# Shaping an antibody against TsaE

A phenylalanine at the end of a helix, with two more on a neighboring helix, marks this site on the bacterial tRNA-modification ATPase TsaE. Charged side chains and short loops surround them.

Target: MIIKANLDNLDLVVNEFGDNGIYLLQGDLASGKTTLVNKIANKKLNQKAISPTFSVLNTYKNDTNTIYHYDIYQKGTKVFIENGLFENLFNDGLHLIEWADDDFIKILEQFALEYKIVKISTNNEGRLYEFS

Starting antibody Fv: VH: DVQLQESGPSLVKPSQTLSLTCSVTGDFNLYDIWSWIRKFPGNRLEYMGFVFLEGVTLYNPSLKSRISITRDTSKNQYYLDLNSVTTEDTATYYCANIVKDYWGQGTLVTVSA VL: DIVLTQSPATLSVTPGNSVSLSCRASQSVSNRLHWYQQKSHESPRLLIKYASQTLSGIPSRFSGSGSGTDFTLSINSVETEDFGMYFCQQARTVIGTFGGGTKLEIK

The two are predicted to dock like this:
């Protein structure tokens, strides 16, 4: 499924995210991954998200929903697991992961953790969001 | 298919380190999870921990101060070291890929003075 | 810690009869519970994964049910090769714990 959107109608994309599950956000630097997470956090929790690039994980929650926002660009998959963050993926909630690599995906599959991939690309007319 | 075989001593003295080798043959990949499980007298099973990728480990918290699981990909082997053993560590030790349900035959290790 | 309590500890059955084995978790494990068989002098073998998913090569007389905290392994028309130990294992945590086992023996 492919959605064309820009900042003005990004809710079209946000509405495709459930309250639970693991979503891998793929795209080049400045593709809008963190912007999308901020929109999701605002819509579902009325909260503002910030990049977890150095903290690796930011958690946002209200009385009913939890969003886990991960960025593994700096530390990579091996350090992510060695620091105990992989265990966090077993918790209920919405898990949004920026910069997951092939190793990360294979480990999710080994532990039978279901996930969806959201590929973000740009063209002359906006952004394409491909859900698979 | 994958085959696993445990090897190592059958008798270890208290306070020493129990060291076992798992030799792996067959069709496996980098992402396979390589576990150690033990069965005590009385048939209780304990998942000890695993290694995967190029040395990423997770351990049962009850053993974390004493356990080390390591891997040598050039030999297709992975290893268990359990430090400071007592008679309560007497068990049959299995190496396994629990996700794919591959198990070694098991090796009995007795800890006795 | 998630504790799995299996009952009964021993179950005596005449071949041809059907049995049910119980596994109770101390807290919810959702559907992340597996059943293993271990016969004398053999390694464990996976029978059922994720509470009720069947596996290729496992006889259809084995089935699993339950979710949350209460789980059942059913064996319809027990055969002589079925005698041995049966273990449940929770997979709600990365290092899963095992139940204490049920011994299935001939009556």

All structures and binding outcomes here are computational estimates, and none has been measured. Numbering is sequential along each chain, not by antibody convention. Each variant is built from, and compared with, the best design so far, called the reference.

## Heavy-chain L53E; light-chain R32W, R92T

Heavy-chain Leu53 rests against target Ile107, while light-chain Arg32 and Arg92 hydrogen-bond to the backbone of target Phe111 and Phe90, respectively. Modeling suggests that the binder loses much of its affinity with these changes. No reliable placement emerges. Losing both arginine bonds and putting a charge beside Ile107 are plausible causes.

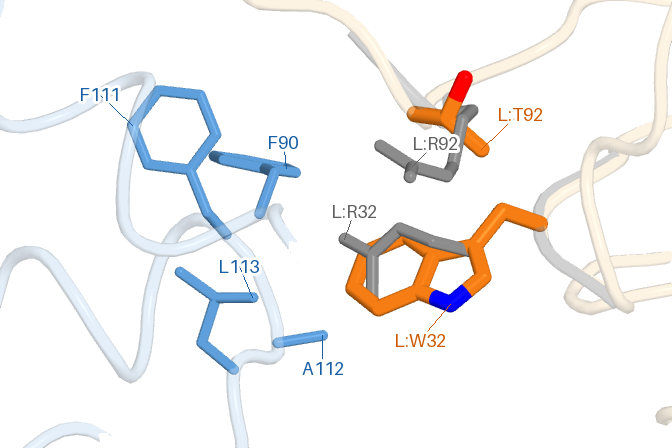
Light-chain R32W and R92T, overlaid on the earlier pose near target Phe90 and Phe111, with old side chains gray, new ones orange and target residues blue. The close-ups each come from a single predicted structure, whose polar contacts are dashed; the text counts only contacts that most of the models share.

## Heavy-chain F50L, G55K; light-chain R92L

Heavy-chain Phe50 contacts target Phe111, Gly55 grazes target Glu82, and light-chain Arg92 bonds to the target's Phe90 backbone. The reference is predicted to remain by far the better binder. Leu50 loses its contact, and Lys55 only brushes the target. Leu92 lies against Phe90, but a hydrocarbon side chain cannot donate the lost hydrogen bond.

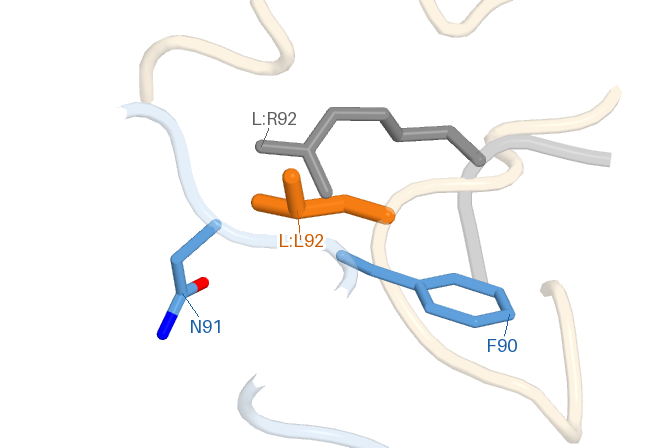
Light-chain R92L beside target Phe90 and Asn91.

## Heavy-chain G55E, V99G; light-chain R32H, V94R

Heavy-chain Gly55 skims target Glu82, and Val99 meets target Gln110. Light-chain Arg32 bonds to the target backbone, while Val94 sits among target Glu87, Phe90 and Phe111. Given these changes, the binder is expected to bind far worse. Its position becomes uncertain; a long, charged side chain may fit poorly in valine's largely aromatic niche.

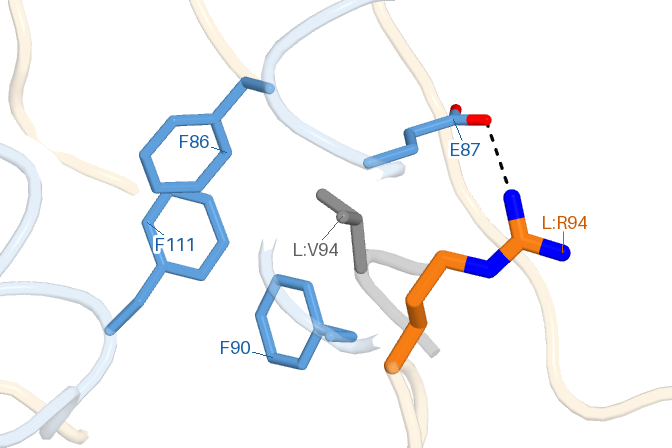
Light-chain V94R with target Phe86, Glu87, Phe90 and Phe111.

## Heavy-chain F50Y, F52I, V99L; light-chain R32E

Heavy-chain Phe50 touches target Phe111, Phe52 covers target Ile81 and Ile107, and Val99 meets target Gln110. Light-chain Arg32 bonds to the Phe111 backbone. The computed result is a large regression, without a dependable pose. Glutamate cannot donate a hydrogen bond as arginine does, although any of the changes could contribute.

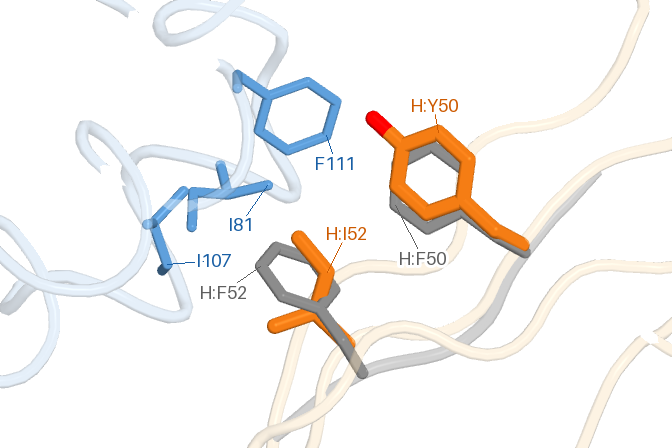
Heavy-chain F52I and F50Y, overlaid on the earlier pose near target Ile81, Ile107 and Phe111.

## Heavy-chain E54L; light-chain V94L

Heavy-chain Glu54 lightly touches target Lys78, and light-chain Val94 contacts target Glu87, Phe90 and Phe111. Modeling suggests a loss of affinity. Leu54 lies against target Lys78 and Glu82, and Leu94 keeps valine's partners, while heavy-chain Val56 loses Lys78. These contacts do not readily explain the decline.

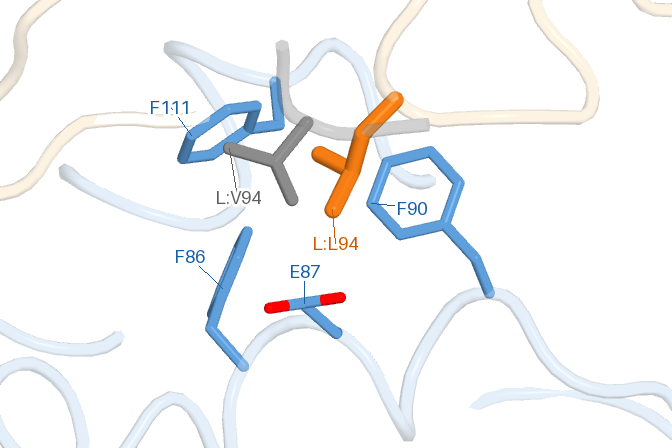
Light-chain V94L among target Phe86, Glu87, Phe90 and Phe111.

## Heavy-chain I33L, F50R, L53A, V99I

Between them, heavy-chain Ile33, Phe50, Leu53 and Val99 cover target Ile107, Gln110 and Phe111. The variant is expected roughly to match the reference, which stays. Leu33 and Arg50 both touch Phe111, and Ile99 keeps Gln110, but Ala53 loses contact. Arginine's long chain and flat tip may substitute for the ring at position 50.

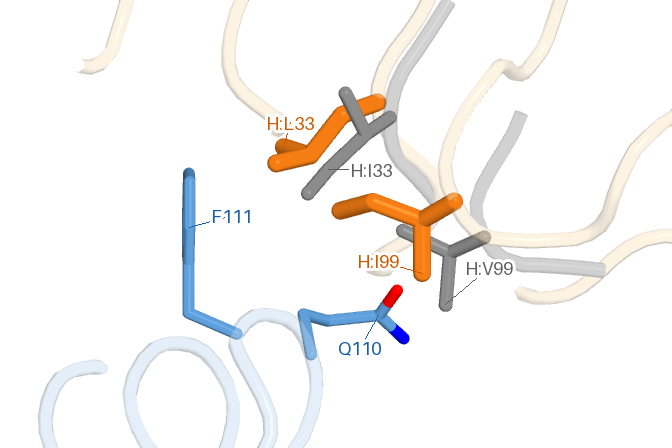
Heavy-chain I33L and V99I beside target Gln110 and Phe111.

## Heavy-chain Y31D, E54L; light-chain T93R

Heavy-chain Tyr31 hydrogen-bonds to target Asp103 and leans on target Lys106; Glu54 grazes target Lys78. Light-chain Thr93 has no lasting partner. So changed, the binder is predicted to bind better, and it becomes the reference.

Asp31 forms a salt bridge with Lys106, and its backbone bonds to target Gln110. Leu54 rests on Lys78, and Arg93 brushes target Phe90. Since E54L also appeared in a losing variant, the new charge pair is a more attractive explanation, though it is not isolated.

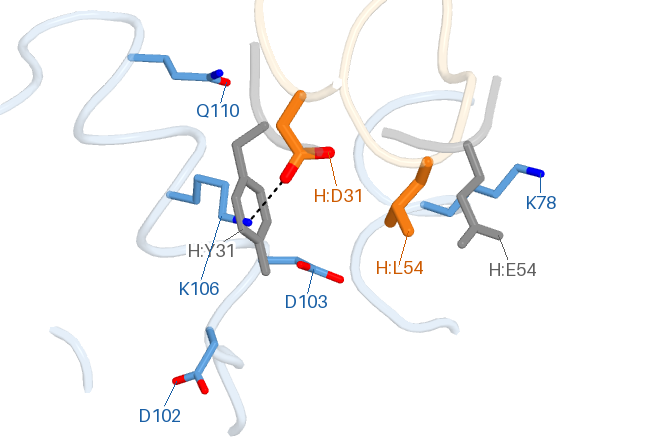
Heavy-chain Y31D and E54L near target Lys78, Asp103, Lys106 and Gln110.

## Heavy-chain F52I; light-chain S30K

Heavy-chain Phe52 now spans target Ile81, Ile107 and Phe111, while light-chain Ser30 makes no stable contact. The prediction is an improvement, and both changes carry forward.

Ile52 keeps only Ile107, but Lys30 forms a salt bridge with target Asp92. Light-chain Arg93 also gains hydrogen bonds to target Asn91 and the Phe90 backbone. These polar gains may outweigh the smaller hydrophobic contact.

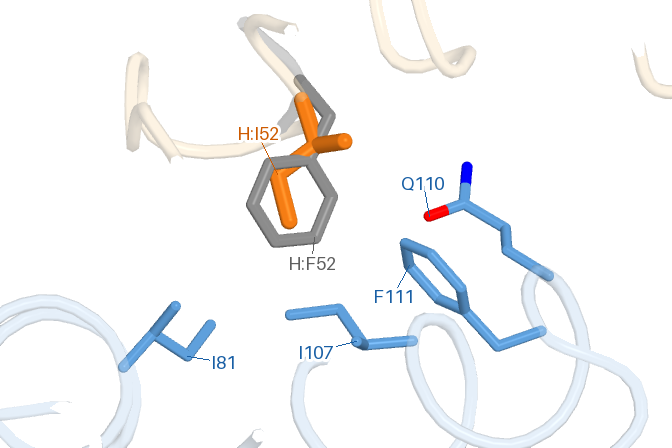
Heavy-chain F52I with target Ile81, Ile107, Gln110 and Phe111.

## Light-chain R32Y, R92S, V94I

Light-chain Arg32 bonds to the backbone of target Phe111 and Ala112. Arg92 bonds to the target's Phe90 backbone and pairs with its Asp92, while Val94 contacts target Phe86, Glu87 and Phe90. Modeling suggests that affinity falls. Ile94 trades Phe86 for Phe111, Tyr32 disengages, Ser92 only skims Phe90, and light-chain Arg93 loses its bonds. The dismantled polar network is the likely cost.

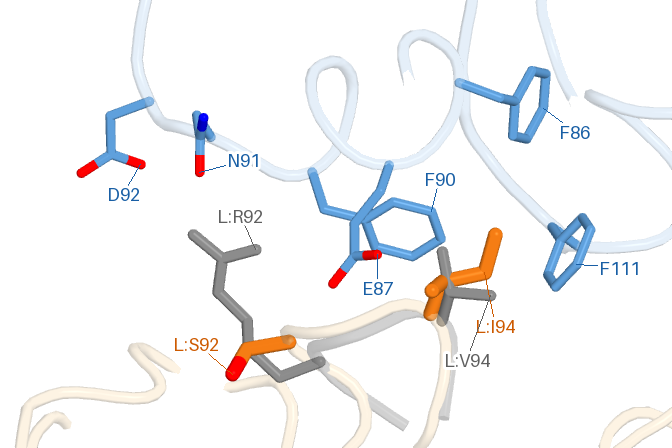
Light-chain V94I and R92S near target Phe86, Glu87, Phe90, Asp92 and Phe111.

## Heavy-chain L54Q; light-chain R32W, R92I

Heavy-chain Leu54 touches target Thr77, Lys78 and Asp103, and light-chain Arg32 and Arg92 hold the bonds just described. The reference is predicted to outperform this variant by a wide margin. Gln54 loses contact. Trp32 and Ile92 both meet target Phe90, and Trp32 reaches target Leu113, but nonpolar contact apparently does not compensate for the lost bonds.

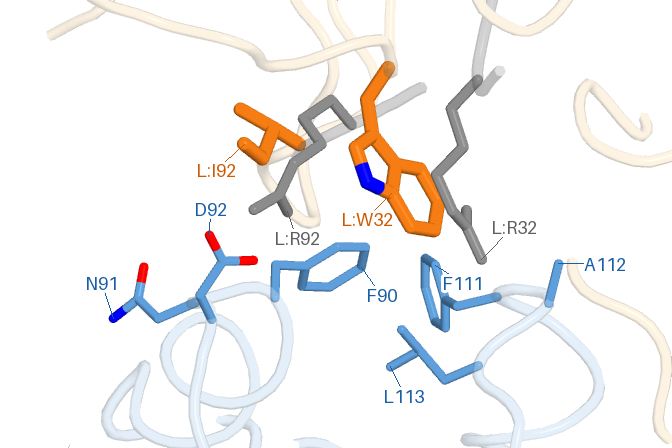
Light-chain R32W and R92I near target Phe90, Asp92, Phe111 and Leu113.

## Heavy-chain L30N, G55D, V99K; light-chain V94L

Heavy-chain Leu30 and Gly55 have no persistent partners, and Val99 only grazes target Gln110. Light-chain Val94 contacts target Phe86, Glu87 and Phe90. With these changes the binder is expected to bind better, and it becomes the reference.

Lys99 hydrogen-bonds to the backbone of target Glu109 and Gln110, where a helix's end offers carbonyls suited to a positive donor. Asp55's backbone bonds to target Lys78, while Asn30 stays unengaged. Leu94 adds target Phe111 and a backbone bond to Glu87, although light-chain Arg92 loses its salt bridge. V94L accompanied a loss earlier, so its own contribution is uncertain.

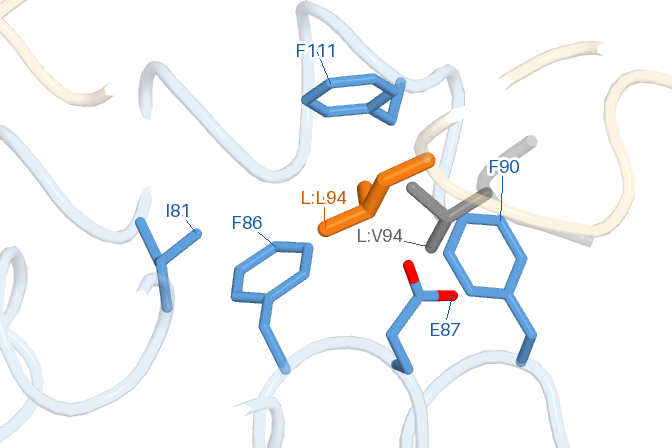
Light-chain V94L among target Phe86, Glu87, Phe90 and Phe111.

## Heavy-chain D32Y, I33M, D55E; light-chain R32S

Heavy-chain Asp32 hydrogen-bonds to target Gln110, Ile33 touches target Gln110 and Phe111, and Asp55 bonds to target Lys78. Light-chain Arg32 engages target Phe90, Phe111 and Ala112. The computed outcome is a steep regression. Glu55 preserves the backbone bond, but Tyr32 only brushes Gln110, Met33 keeps just Phe111, and light-chain Ser32 loses contact. Both chains thus loosen their hold on the helix end, probably explaining the drop.

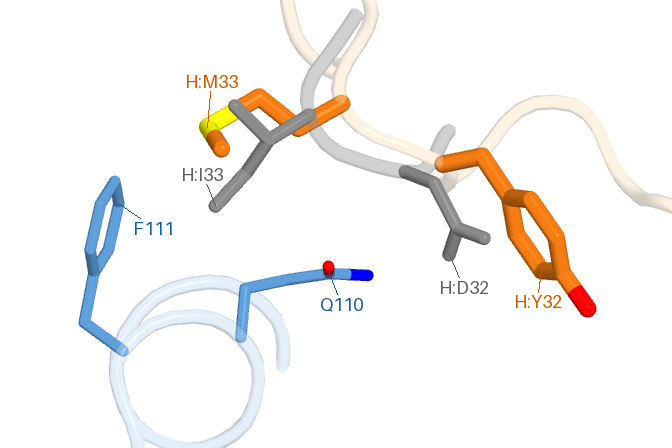
Heavy-chain I33M and D32Y beside target Gln110 and Phe111.

## Heavy-chain L58T; light-chain G96P

Heavy-chain Leu58 skims target Ile81, Glu82 and Glu87; light-chain Gly96 has no regular contact. Modeling suggests that the binder retains its affinity, and the reference stands. Neither new residue engages the target, consistent with peripheral positions. Light-chain Arg92 and Arg93 gain salt bridges, perhaps offset by packing lost elsewhere.

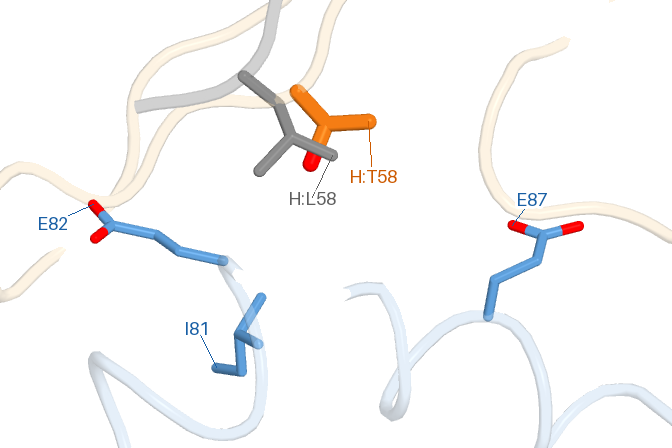
Heavy-chain L58T near target Ile81, Glu82 and Glu87.

## Heavy-chain F50D, D55R, V56S; light-chain R32S

Heavy-chain Phe50 touches target Phe111, Asp55 bonds to target Lys78, and Val56 covers target Lys78, Ile81 and Glu82. Light-chain Arg32 holds the target's Phe111 and Ala112 backbone. The reference is expected to remain the better binder. Asp50 and Ser32 disengage, Arg55 only grazes Lys78, and Ser56 keeps just Ile81. Shorter side chains probably fail to span the gap, and Arg55 brings like charges together.

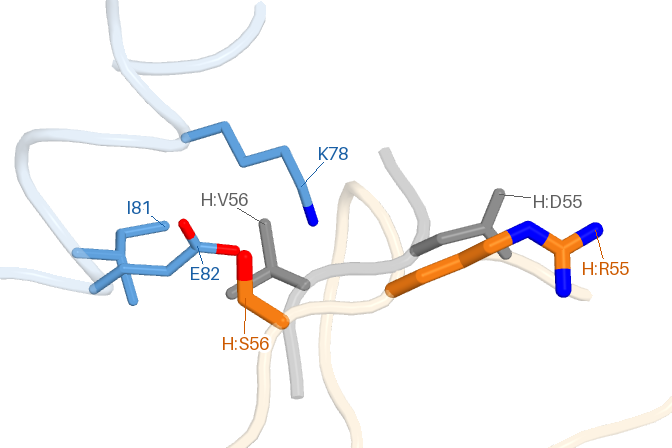
Heavy-chain V56S and D55R beside target Lys78, Ile81 and Glu82.

## Heavy-chain T57S, I98L

The backbone of heavy-chain Thr57 bonds to target Glu82, while Ile98 has no consistent partner. This variant is predicted to bind no differently, and it is not adopted. Neither Ser57 nor Leu98 holds a contact, suggesting that the Glu82 bond contributes little.

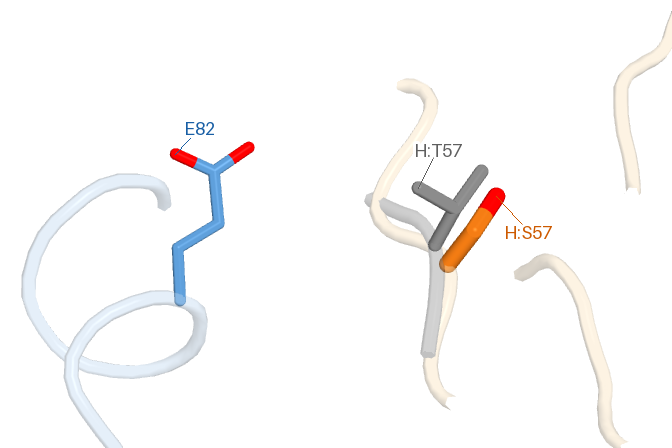
Heavy-chain T57S beside target Glu82.

## The resulting design

The best design carries heavy-chain L30N, Y31D, F52I, E54L, G55D and V99K with light-chain S30K, T93R and V94L. It is predicted to bind far better than the start, with a confidently modeled interface.

Final sequence: VH: DVQLQESGPSLVKPSQTLSLTCSVTGDFNNDDIWSWIRKFPGNRLEYMGFVILLDVTLYNPSLKSRISITRDTSKNQYYLDLNSVTTEDTATYYCANIKKDYWGQGTLVTVSA VL: DIVLTQSPATLSVTPGNSVSLSCRASQSVKNRLHWYQQKSHESPRLLIKYASQTLSGIPSRFSGSGSGTDFTLSINSVETEDFGMYFCQQARRLIGTFGGGTKLEIK

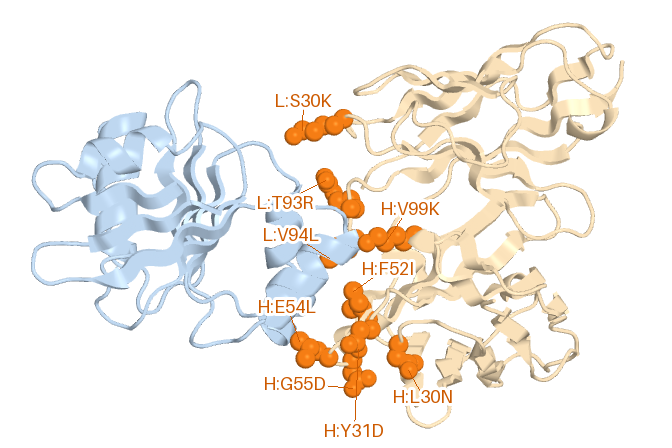
The final complex, with the target pale blue, the binder pale orange and side chains that differ from the start as orange spheres.

Because every variant combines changes, individual preferences remain inferences. The predictions favor a hydrophobic center: heavy-chain Ile33, Phe50 and Ile52 around target Phe111, and light-chain Leu94 among all three target phenylalanines. Nonpolar heavy-chain residues 53, 54 and 56 extend this surface toward target Ile107, Lys78 and Ile81.

Around that center, they favor long, positive hydrogen-bond donors: light-chain Arg32 and Arg92 and heavy-chain Lys99 for the target's backbone, and light-chain Lys30 for its Asp92. Heavy-chain Asp32 supplies a bond to target Gln110. The Asp31 salt bridge is absent from the final model, so it looks less dependable.

The predictions argue against leucine or aspartate at heavy-chain 50, which lose Phe111, and above all against replacing light-chain Arg32 or Arg92. Every variant lacking either arginine is predicted to bind worse, even when the replacement adds nonpolar contact.